# Mutating a minibinder against a MarR family regulator

The target is a DNA-binding MarR family transcriptional regulator from Brevundimonas.

Target sequence: MPNFAVTPQDYPGAVPGDFRLRSMDMAAAIQIARASAPAMTLTQLAVFLTIASEEGLRLKDLCARTRESQATISRSVGLLTTTGYRGTRKSGYGLVALLGDLNDGRVRRAALTADGRRLFAEIECAFQ

Starting binder sequence: MKEEEKKEFIREVLEEGEKEVEEILKKNLSPKQLMREVLILFVKMLQPLQKYGFSPDTVAKVLQEFVEWAGEKIPKVERKKN

In silico complex, binder last:
């Protein structure tokens, strides 16, 4: 896997104390996610972060937010759950749970598990 | 991919990213929510660069330029550290 991290000497203005975007903070956030789920793709990470930013989205809403196909979302969400994609694998990441909708039990909405919330909190710590 | 096509692809990725930052800023998000949206954007921008096999040096340069640009556009908020 290529390493996208940028060292502090490659980025002038390192270590300001204010709220500021830095490439090192973004790289650290991505590395925290990769350390916890090494097989997770960038697409799966984007889907995870989208769910973390707004729990309760339907899978169709995720397609719109991420601009990914239904097939990609279904597979990514499946791999993010505890059981993995359609039960052929027992190595799902366990970061997401699919919940039934209150008005229509056939509709599934995505939310974080406790592990997912823990990972997201660690990722957020990379910004301070 | 030809060199000119690579440059055009990078330009398109940056332009799309710039538009998305402007839309994020219009949402008047809290600083924490803003960082979440920007992180999601960064992850989405990396995917096409990796898919098309750009070198790690090129990817790092593109990200550094975008982060520096985005940092100038995002309002600085004085934050009291506990």
């Amino acid at each position: 896997m290529p390493n996208f991290a940028v060292t502090p000497q490659d980025y002038p203005g390192a270590v300001p104390g204010d709220f500021r975007l830095r490439s090192m903070d973004m790289a650290a956030a991505i590395q925290i996610a990769r350390a916890s789920a090494p097989a997770m793709t960038l697409t799966q990470l984007a889907v995870f972060l989208t769910i973390a930013s707004e729990e309760g989205l339907r899978l169709k809403d995720l397609c719109a937010r991420t601009r990914e196909s239904q097939a990609t979302i279904s597979r990514s969400v499946g791999l993010l759950t505890t059981t993995g994609y359609r039960g052929t694998r027992k190595s799902g990441y366990g970061l997401v749970a699919l919940l039934g909708d209150l008005n229509d039990g056939r509709v599934r909405r995505a939310a974080l598990t406790a592990d997912g919330r823990r990972l997201f909190a660690e990722i957020e710590c990379a910004f301070q | 991919m030809k060199e000119e096509e690579k440059k055009e692809f990078i330009r398109e990725v940056l332009e799309e990213g710039e538009k998305e930052v402007e839309e994020i800023l219009k949402k008047n998000l809290s600083p924490k929510q803003l960082m979440r949206e920007v992180l999601i954007l960064f992850v989405k921008m990396l995917q096409p660069l990796q898919k098309y096999g750009f070198s790690p040096d090129t990817v790092a340069k593109v990200l550094q330029e975008f982060v520096e640009w985005a940092g100038e556009k995002i309002p600085k908020v004085e934050r009291k550290k506990n």

All structures and outcomes here are computed predictions, with no experimental confirmation.

## Arg36Phe

The Arg36Phe candidate is predicted to associate with the target about as readily as the starting design, which remains the running best. In the binder's second helix, Arg36 rests against target Phe120 and forms a salt bridge with Glu124. Phenylalanine, in a shifted pose, lies against both and also reaches target Phe127. The added nonpolar contact may offset the lost charge pair.

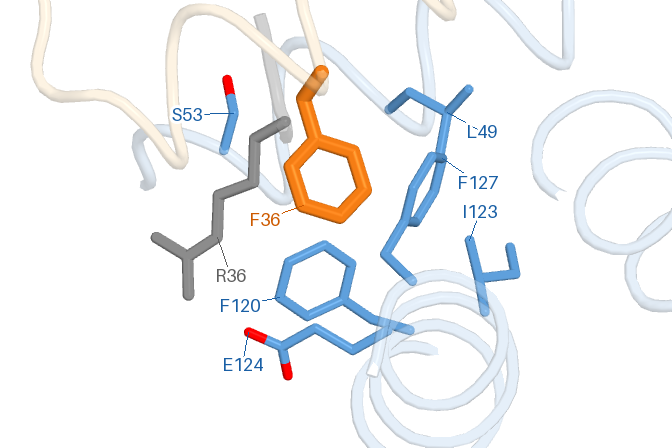
Arg36Phe near target Phe120, Glu124 and Phe127, with the old side chain gray, the new one orange and target residues blue. Throughout, dashed lines are the polar contacts of just the one model drawn; the text goes by what most predictions agree on, which may be fewer bonds.

## Val38Trp/Ile40Trp

Predicted binding deteriorates after Val38Trp/Ile40Trp, and the pair is dropped. Both positions lie in the second helix, where Val38 meets target Leu21 and Ile40 meets target Leu49 and Thr50. The candidate cannot be placed reliably on the target. The indole rings may be too bulky, though neither is tested alone.

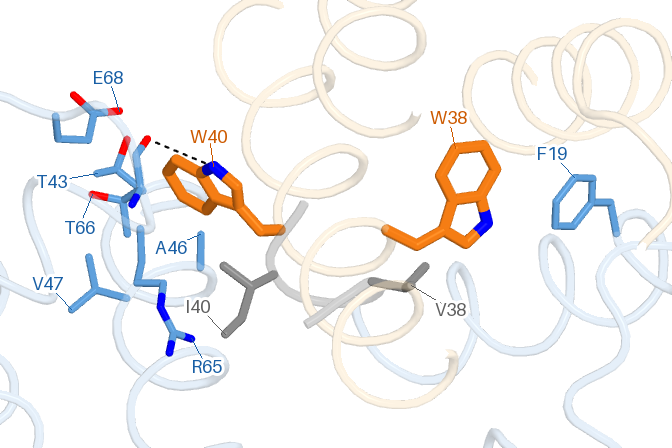
Val38Trp/Ile40Trp with target Phe19, Thr43, Ala46 and Arg65.

## Val43Tyr

If the binder undergoes Val43Tyr, its complex is expected to form less readily, so valine stays. Val43 projects from the second helix into a cluster of target Ile30, Leu42, Leu45 and Ala46. Tyrosine yields no dependable pose, plausibly because this nonpolar pocket has little room for a ring and offers little to a hydroxyl group.

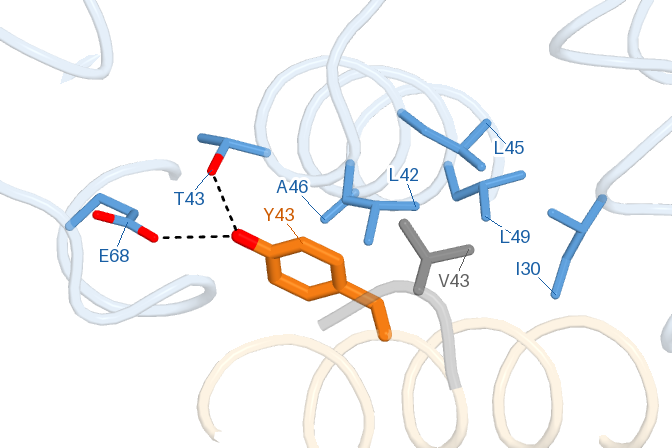
Val43Tyr with target Ile30, Leu42, Leu45 and Ala46.

## Gln50Glu

The Gln50Glu candidate is modelled to associate about as readily as the running best and is not adopted. Late in the second helix, Gln50 touches target Phe4 and Leu42. As the pose shifts, glutamate keeps Leu42 but exchanges Phe4 for a salt bridge with target Arg34. The cost of taking water from the charged groups may cancel their attraction.

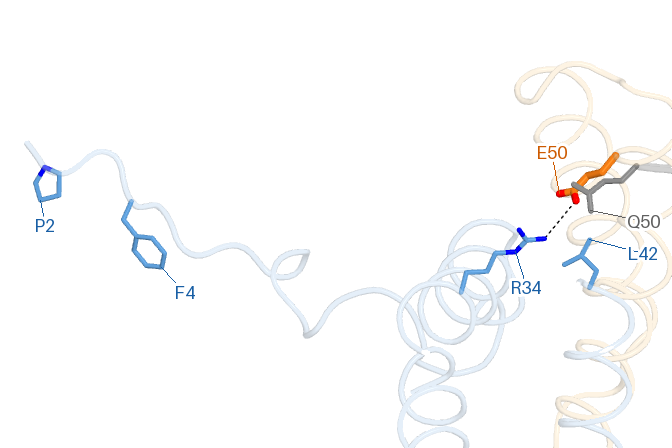
Gln50Glu with target Phe4, Arg34 and Leu42.

## Glu16Asp/Ile74His

Computed binding weakens after Glu16Asp/Ile74His, and neither mutation is kept. Glu16, in the first helix, has no persistent partner, while Ile74, in the binder's C-terminal loop, leans on target Leu21. The new binding mode is uncertain. Polar histidine may suit leucine poorly, but aspartate also favors helices less than glutamate, and the effects cannot be separated.

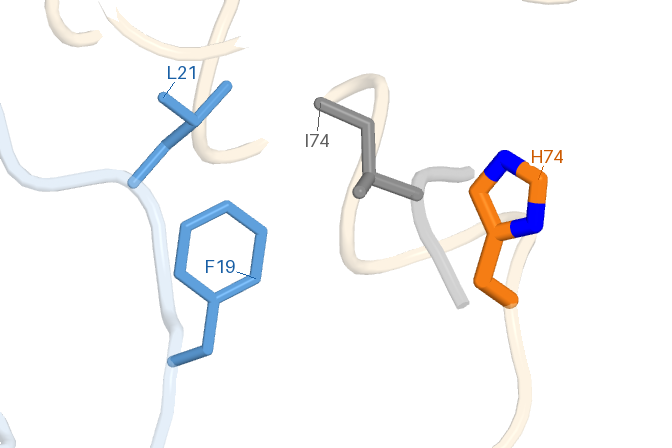
Ile74His with target Phe19 and Leu21, the variant superimposed on the earlier design's pose.

## Val43Trp

With Val43Trp, the complex is predicted to form less readily, and valine again stays. Its fit among target Ile30, Leu42, Leu45 and Ala46 gives way to an unreliable pose. Tyrosine and tryptophan behave alike, which suggests that size is their shared problem.

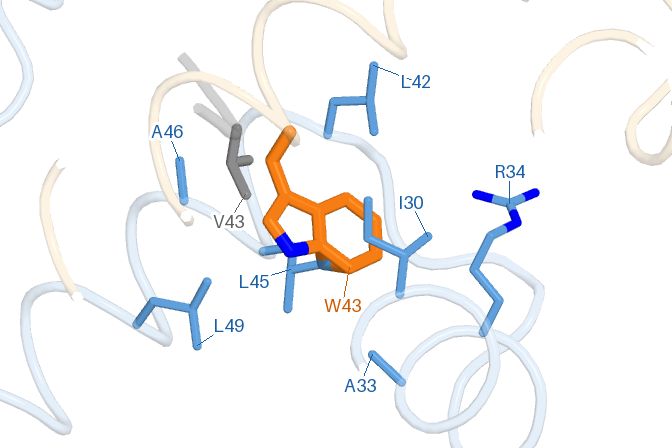
Val43Trp with target Ile30, Ala33, Leu42, Leu45 and Ala46.

## Gln64Gly

The Gln64Gly candidate is expected to associate about as readily as the running best, which stands. Gln64, in the third helix, lies against target Tyr11. Glycine only grazes target Ser23, while the shifted pose brings binder Ile74 against target Phe19. The glutamine contact appears dispensable.

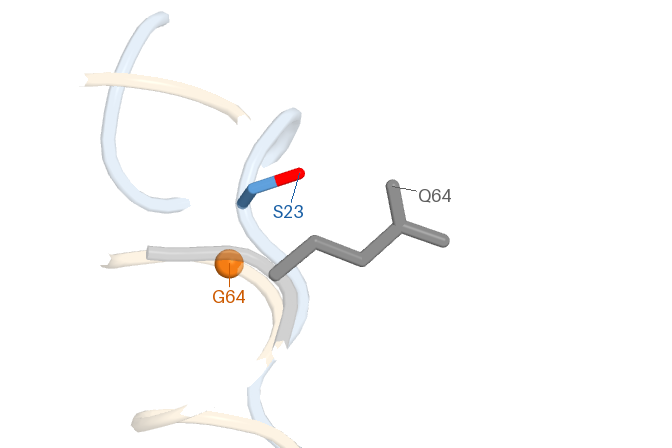
Gln64Gly with target Ser23, the old binder superimposed on the new pose.

## Lys32Glu/Ile40Lys

Modelled binding deteriorates after Lys32Glu/Ile40Lys, and the pair is discarded. In the second helix, Lys32 pairs with target Glu124, and Ile40 covers target Leu49 and Thr50. No trustworthy pose emerges for the candidate. Either mutation could be responsible, since one would set an acid against an acid and the other would put a charge on a largely nonpolar patch.

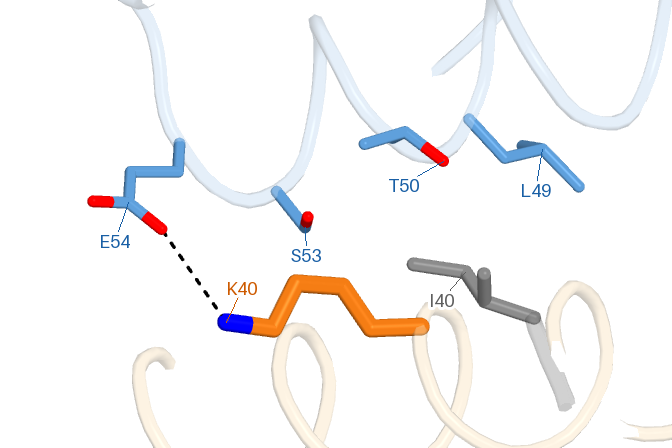
Ile40Lys with target Leu49, Thr50, Ser53 and Glu54.

## Glu16Arg

If the binder takes Glu16Arg, its complex is predicted to form about as readily, and the running best is unchanged. Glutamate has no lasting contact here, whereas arginine brings a like charge near target Arg67. Any repulsion seems mild, perhaps because water screens it.

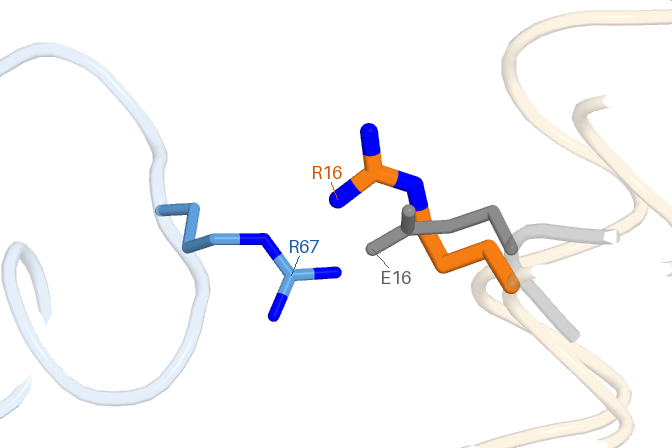
Glu16Arg with target Arg67.

## Pro31Arg/Gln50Glu

The Pro31Arg/Gln50Glu candidate is computed to associate about as readily as the running best and is set aside. At the start of the second helix, arginine touches target Phe19 as proline does. Glu50 gives up target Phe4 and only brushes Arg34 and Leu42. The pose shifts and the salt bridge from binder Lys32 to target Glu124 disappears, with no evident net cost.

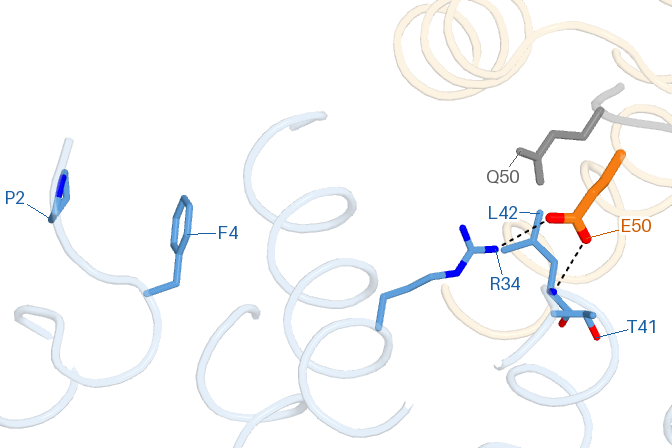
Gln50Glu with target Phe4, Arg34, Thr41 and Leu42.

## Met35Arg/Gln50Glu

Predicted binding remains comparable after Met35Arg/Gln50Glu, and neither is retained. Met35, in the second helix, nestles among target Phe19, Leu21 and Phe127. Arginine keeps only Phe127, adding a hydrogen bond to its backbone. Glu50 pairs with target Arg34 and still touches Leu42.

In the shifted pose, binder Gln47 hydrogen-bonds to target Glu68 and binder Leu63 meets target Met26, but binder Glu37 loses its salt bridge to target Arg65. Gains and losses appear to balance.

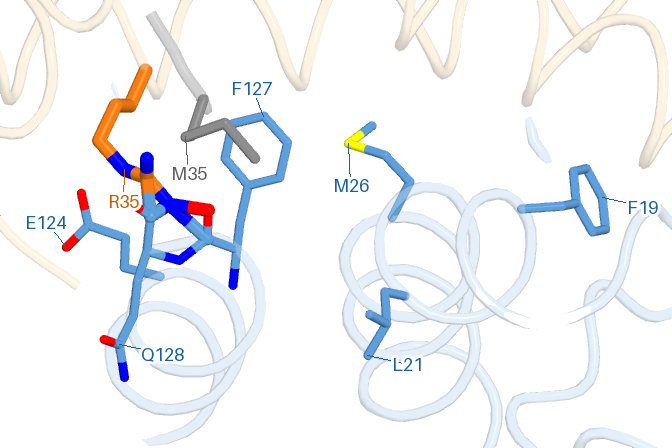
Met35Arg with target Phe19, Leu21 and Phe127.

## Gln64Asp

With Gln64Asp, the complex is expected to form more readily, and this candidate becomes the running best. Glutamine's contact with target Tyr11 is replaced by a hydrogen bond to target Ser23, and the pose adjusts so that binder Phe42 also meets that serine. Since glycine brings no gain here, the benefit probably comes from the short carboxylate accepting a hydrogen bond, beyond the mere removal of glutamine.

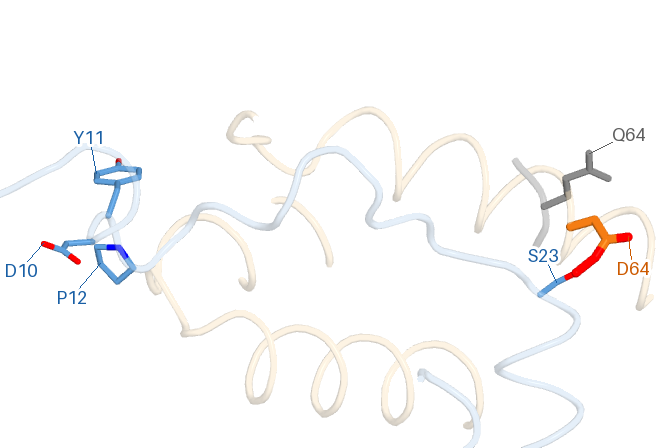
Gln64Asp with target Asp10, Tyr11, Pro12 and Ser23.

## Ile74Val

The Ile74Val candidate is predicted to associate less readily than the running best, so isoleucine stays. Ile74 now spans target Val15 and Leu21, whereas valine reaches only Leu21. The pose moves, parting binder Phe42 from target Ser23 and binder Leu46 from target Leu42. Isoleucine's extra carbon may help seat the loop and, through it, the second helix.

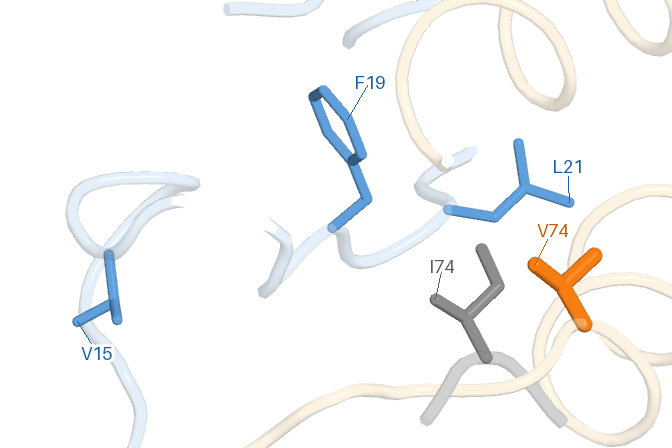
Ile74Val with target Val15, Phe19 and Leu21.

## Lys32Arg

Computed binding improves greatly after Lys32Arg, which joins Gln64Asp in the running best. Both side chains form a salt bridge with target Glu124, and elsewhere binder Val77 gains a contact with target Tyr11. Arginine's longer reach and flat guanidinium group may engage the carboxylate better, though the contacts alone do not explain so large a gain.

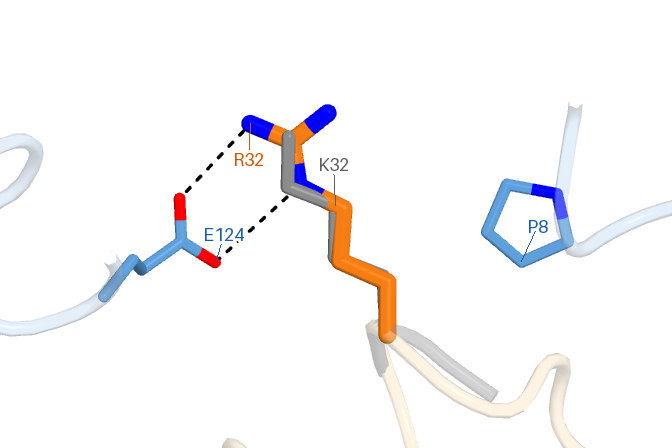
Lys32Arg with target Pro8 and Glu124.

## Pro75Ala/Val77Tyr

If the binder undergoes Pro75Ala/Val77Tyr, its complex is predicted to form less readily, and the pair is dropped. In the C-terminal loop, Pro75 touches target Ala14 and Val77 touches target Tyr11, while both make backbone hydrogen bonds with target Val15. Neither replacement holds a stable contact.

Binder Pro31 and Ile74 also leave target Val15, and Ile74 trades target Leu21 for Phe19. A new hydrogen bond from binder Lys44 to the backbone of target Arg65 does not compensate. Rigid proline and branched valine may favor the extended shape that backbone pairing needs.

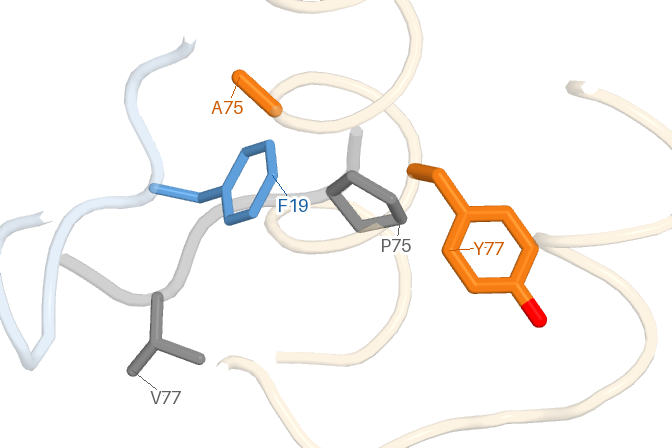
Pro75Ala/Val77Tyr with target Phe19, the old binder superimposed on the new pose.

## Arg32Tyr/Glu37Ser

The Arg32Tyr/Glu37Ser candidate is modelled to associate far less readily than the running best and is discarded. Arg32 pairs with target Glu124, while Glu37, also in the second helix, only skims target Ser53 at this stage. The candidate has no well-defined pose. Losing arginine is the likelier cause, although serine could also weaken the helix.

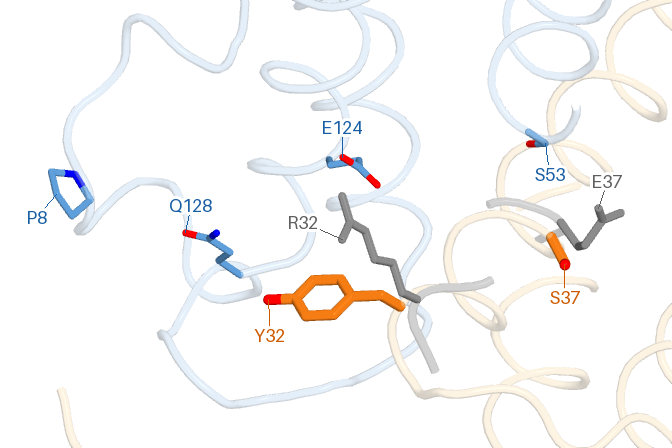
Arg32Tyr/Glu37Ser with target Pro8, Ser53, Glu124 and Gln128.

## Ser30Asp/Lys76Phe

Predicted binding deteriorates sharply after Ser30Asp/Lys76Phe, and neither is kept. Position 30, just before the second helix, has no regular partner as either residue. Lys76, in the C-terminal loop, touches target Gly17 despite the nearby like charge of target Arg20. Phenylalanine removes that repulsion but makes no lasting contact.

In the altered pose, binder Pro31 and Ile74 lose target Val15 and binder Met35 loses target Phe19, though binder Gln50 gains target Leu42. The hold on the target's N-terminal loop seems to loosen, through either mutation or both.

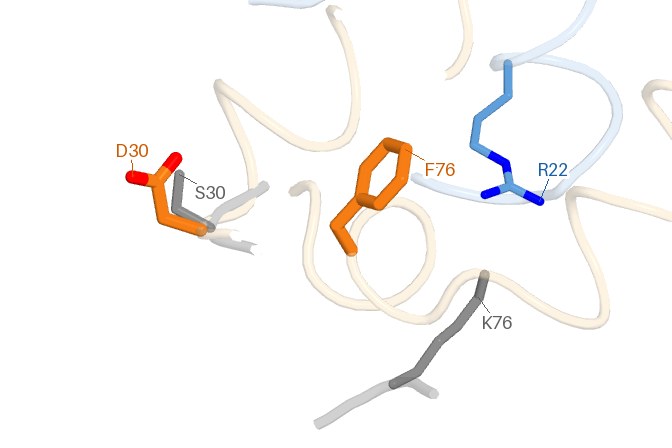
Ser30Asp/Lys76Phe with target Arg22, the old binder superimposed on the new pose.

## Pro31Leu/Gln47Ser

With Pro31Leu/Gln47Ser, the complex is expected to form more readily, and both mutations enter the running best. Pro31 touches target Pro8 and Val15, whereas leucine lies on Val15 and Phe19. Farther along the second helix, serine preserves glutamine's contact with target Leu42. A salt bridge between binder Arg79 and target Asp18 is lost. Leucine may fit its nonpolar neighbors better, but neither mutation is tested alone.

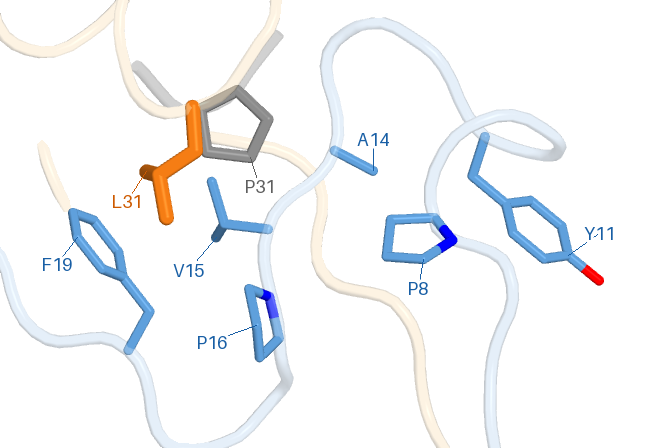
Pro31Leu with target Pro8, Val15 and Phe19.

## Glu37Pro

The Glu37Pro candidate is predicted to associate far less readily than the running best, so glutamate stays. Glu37 now forms a salt bridge with target Arg65, and proline leaves the pose unresolved. Met35Arg/Gln50Glu loses the same bridge without net cost, so the likelier problem is that proline, lacking a backbone amide hydrogen, distorts the main binding helix.

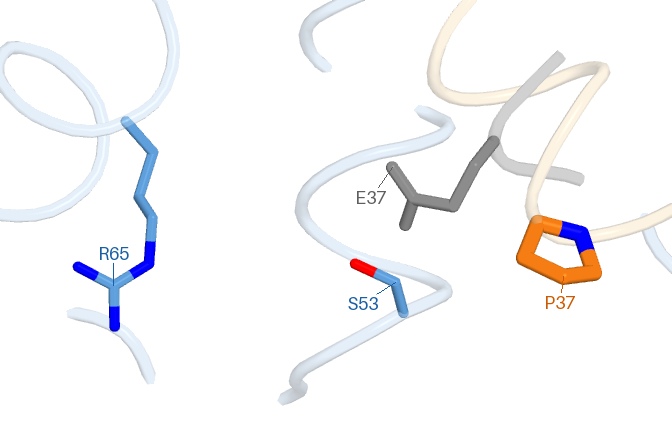
Glu37Pro with target Ser53 and Arg65.

## The design with Pro31Leu/Lys32Arg/Gln47Ser/Gln64Asp

The best design overall carries these four mutations. It is predicted to bind far better than the starting design, and its interface is modelled with confidence.

Final binder sequence: MKEEEKKEFIREVLEEGEKEVEEILKKNLSLRQLMREVLILFVKMLSPLQKYGFSPDTVAKVLDEFVEWAGEKIPKVERKKN

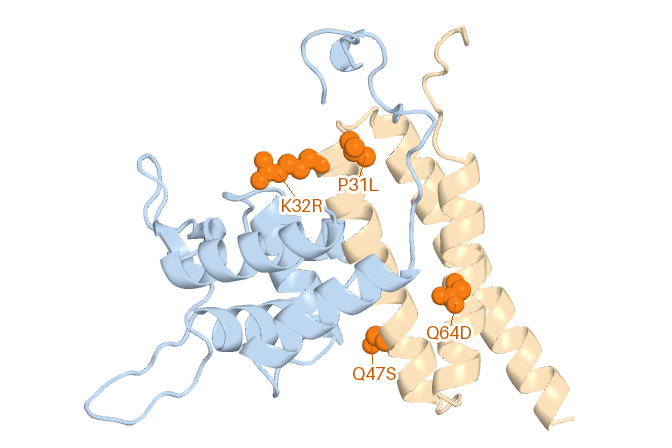
The whole final complex, with the target pale blue, the binder pale orange and the side chains changed by Pro31Leu/Lys32Arg/Gln47Ser/Gln64Asp as orange spheres.

## What the target wants from a binder

The predictions favor an unbroken second helix with a nonpolar face. Binder Leu31, Met35 and Val38 together cover target Val15, Phe19 and Leu21. Binder Leu39, Ile40, Phe42 and Val43 fit against the target's helices around Met26, Ile30, Leu42 and Leu49, with position 43 preferring a compact side chain.

Around this core, they favor arginine at binder position 32, facing target Glu124, and aspartate at 64, facing target Ser23. Leucine at 31 and serine at 47 are supported only as a pair. A salt bridge is not a gain in itself, since adding one at binder position 50 or trading one for an aromatic contact at 36 changes little.

The predictions also favor keeping binder Ile74, Pro75, Lys76 and Val77, which lie along the target's N-terminal loop and pair with its backbone. They disfavor large aromatic rings at 43, proline at 37 and shortening Ile74. Paired mutations suggest, less certainly, avoiding tryptophan at 38 and 40, lysine at 40, loss of the positive charge at 32, and aromatic residues at 76 and 77.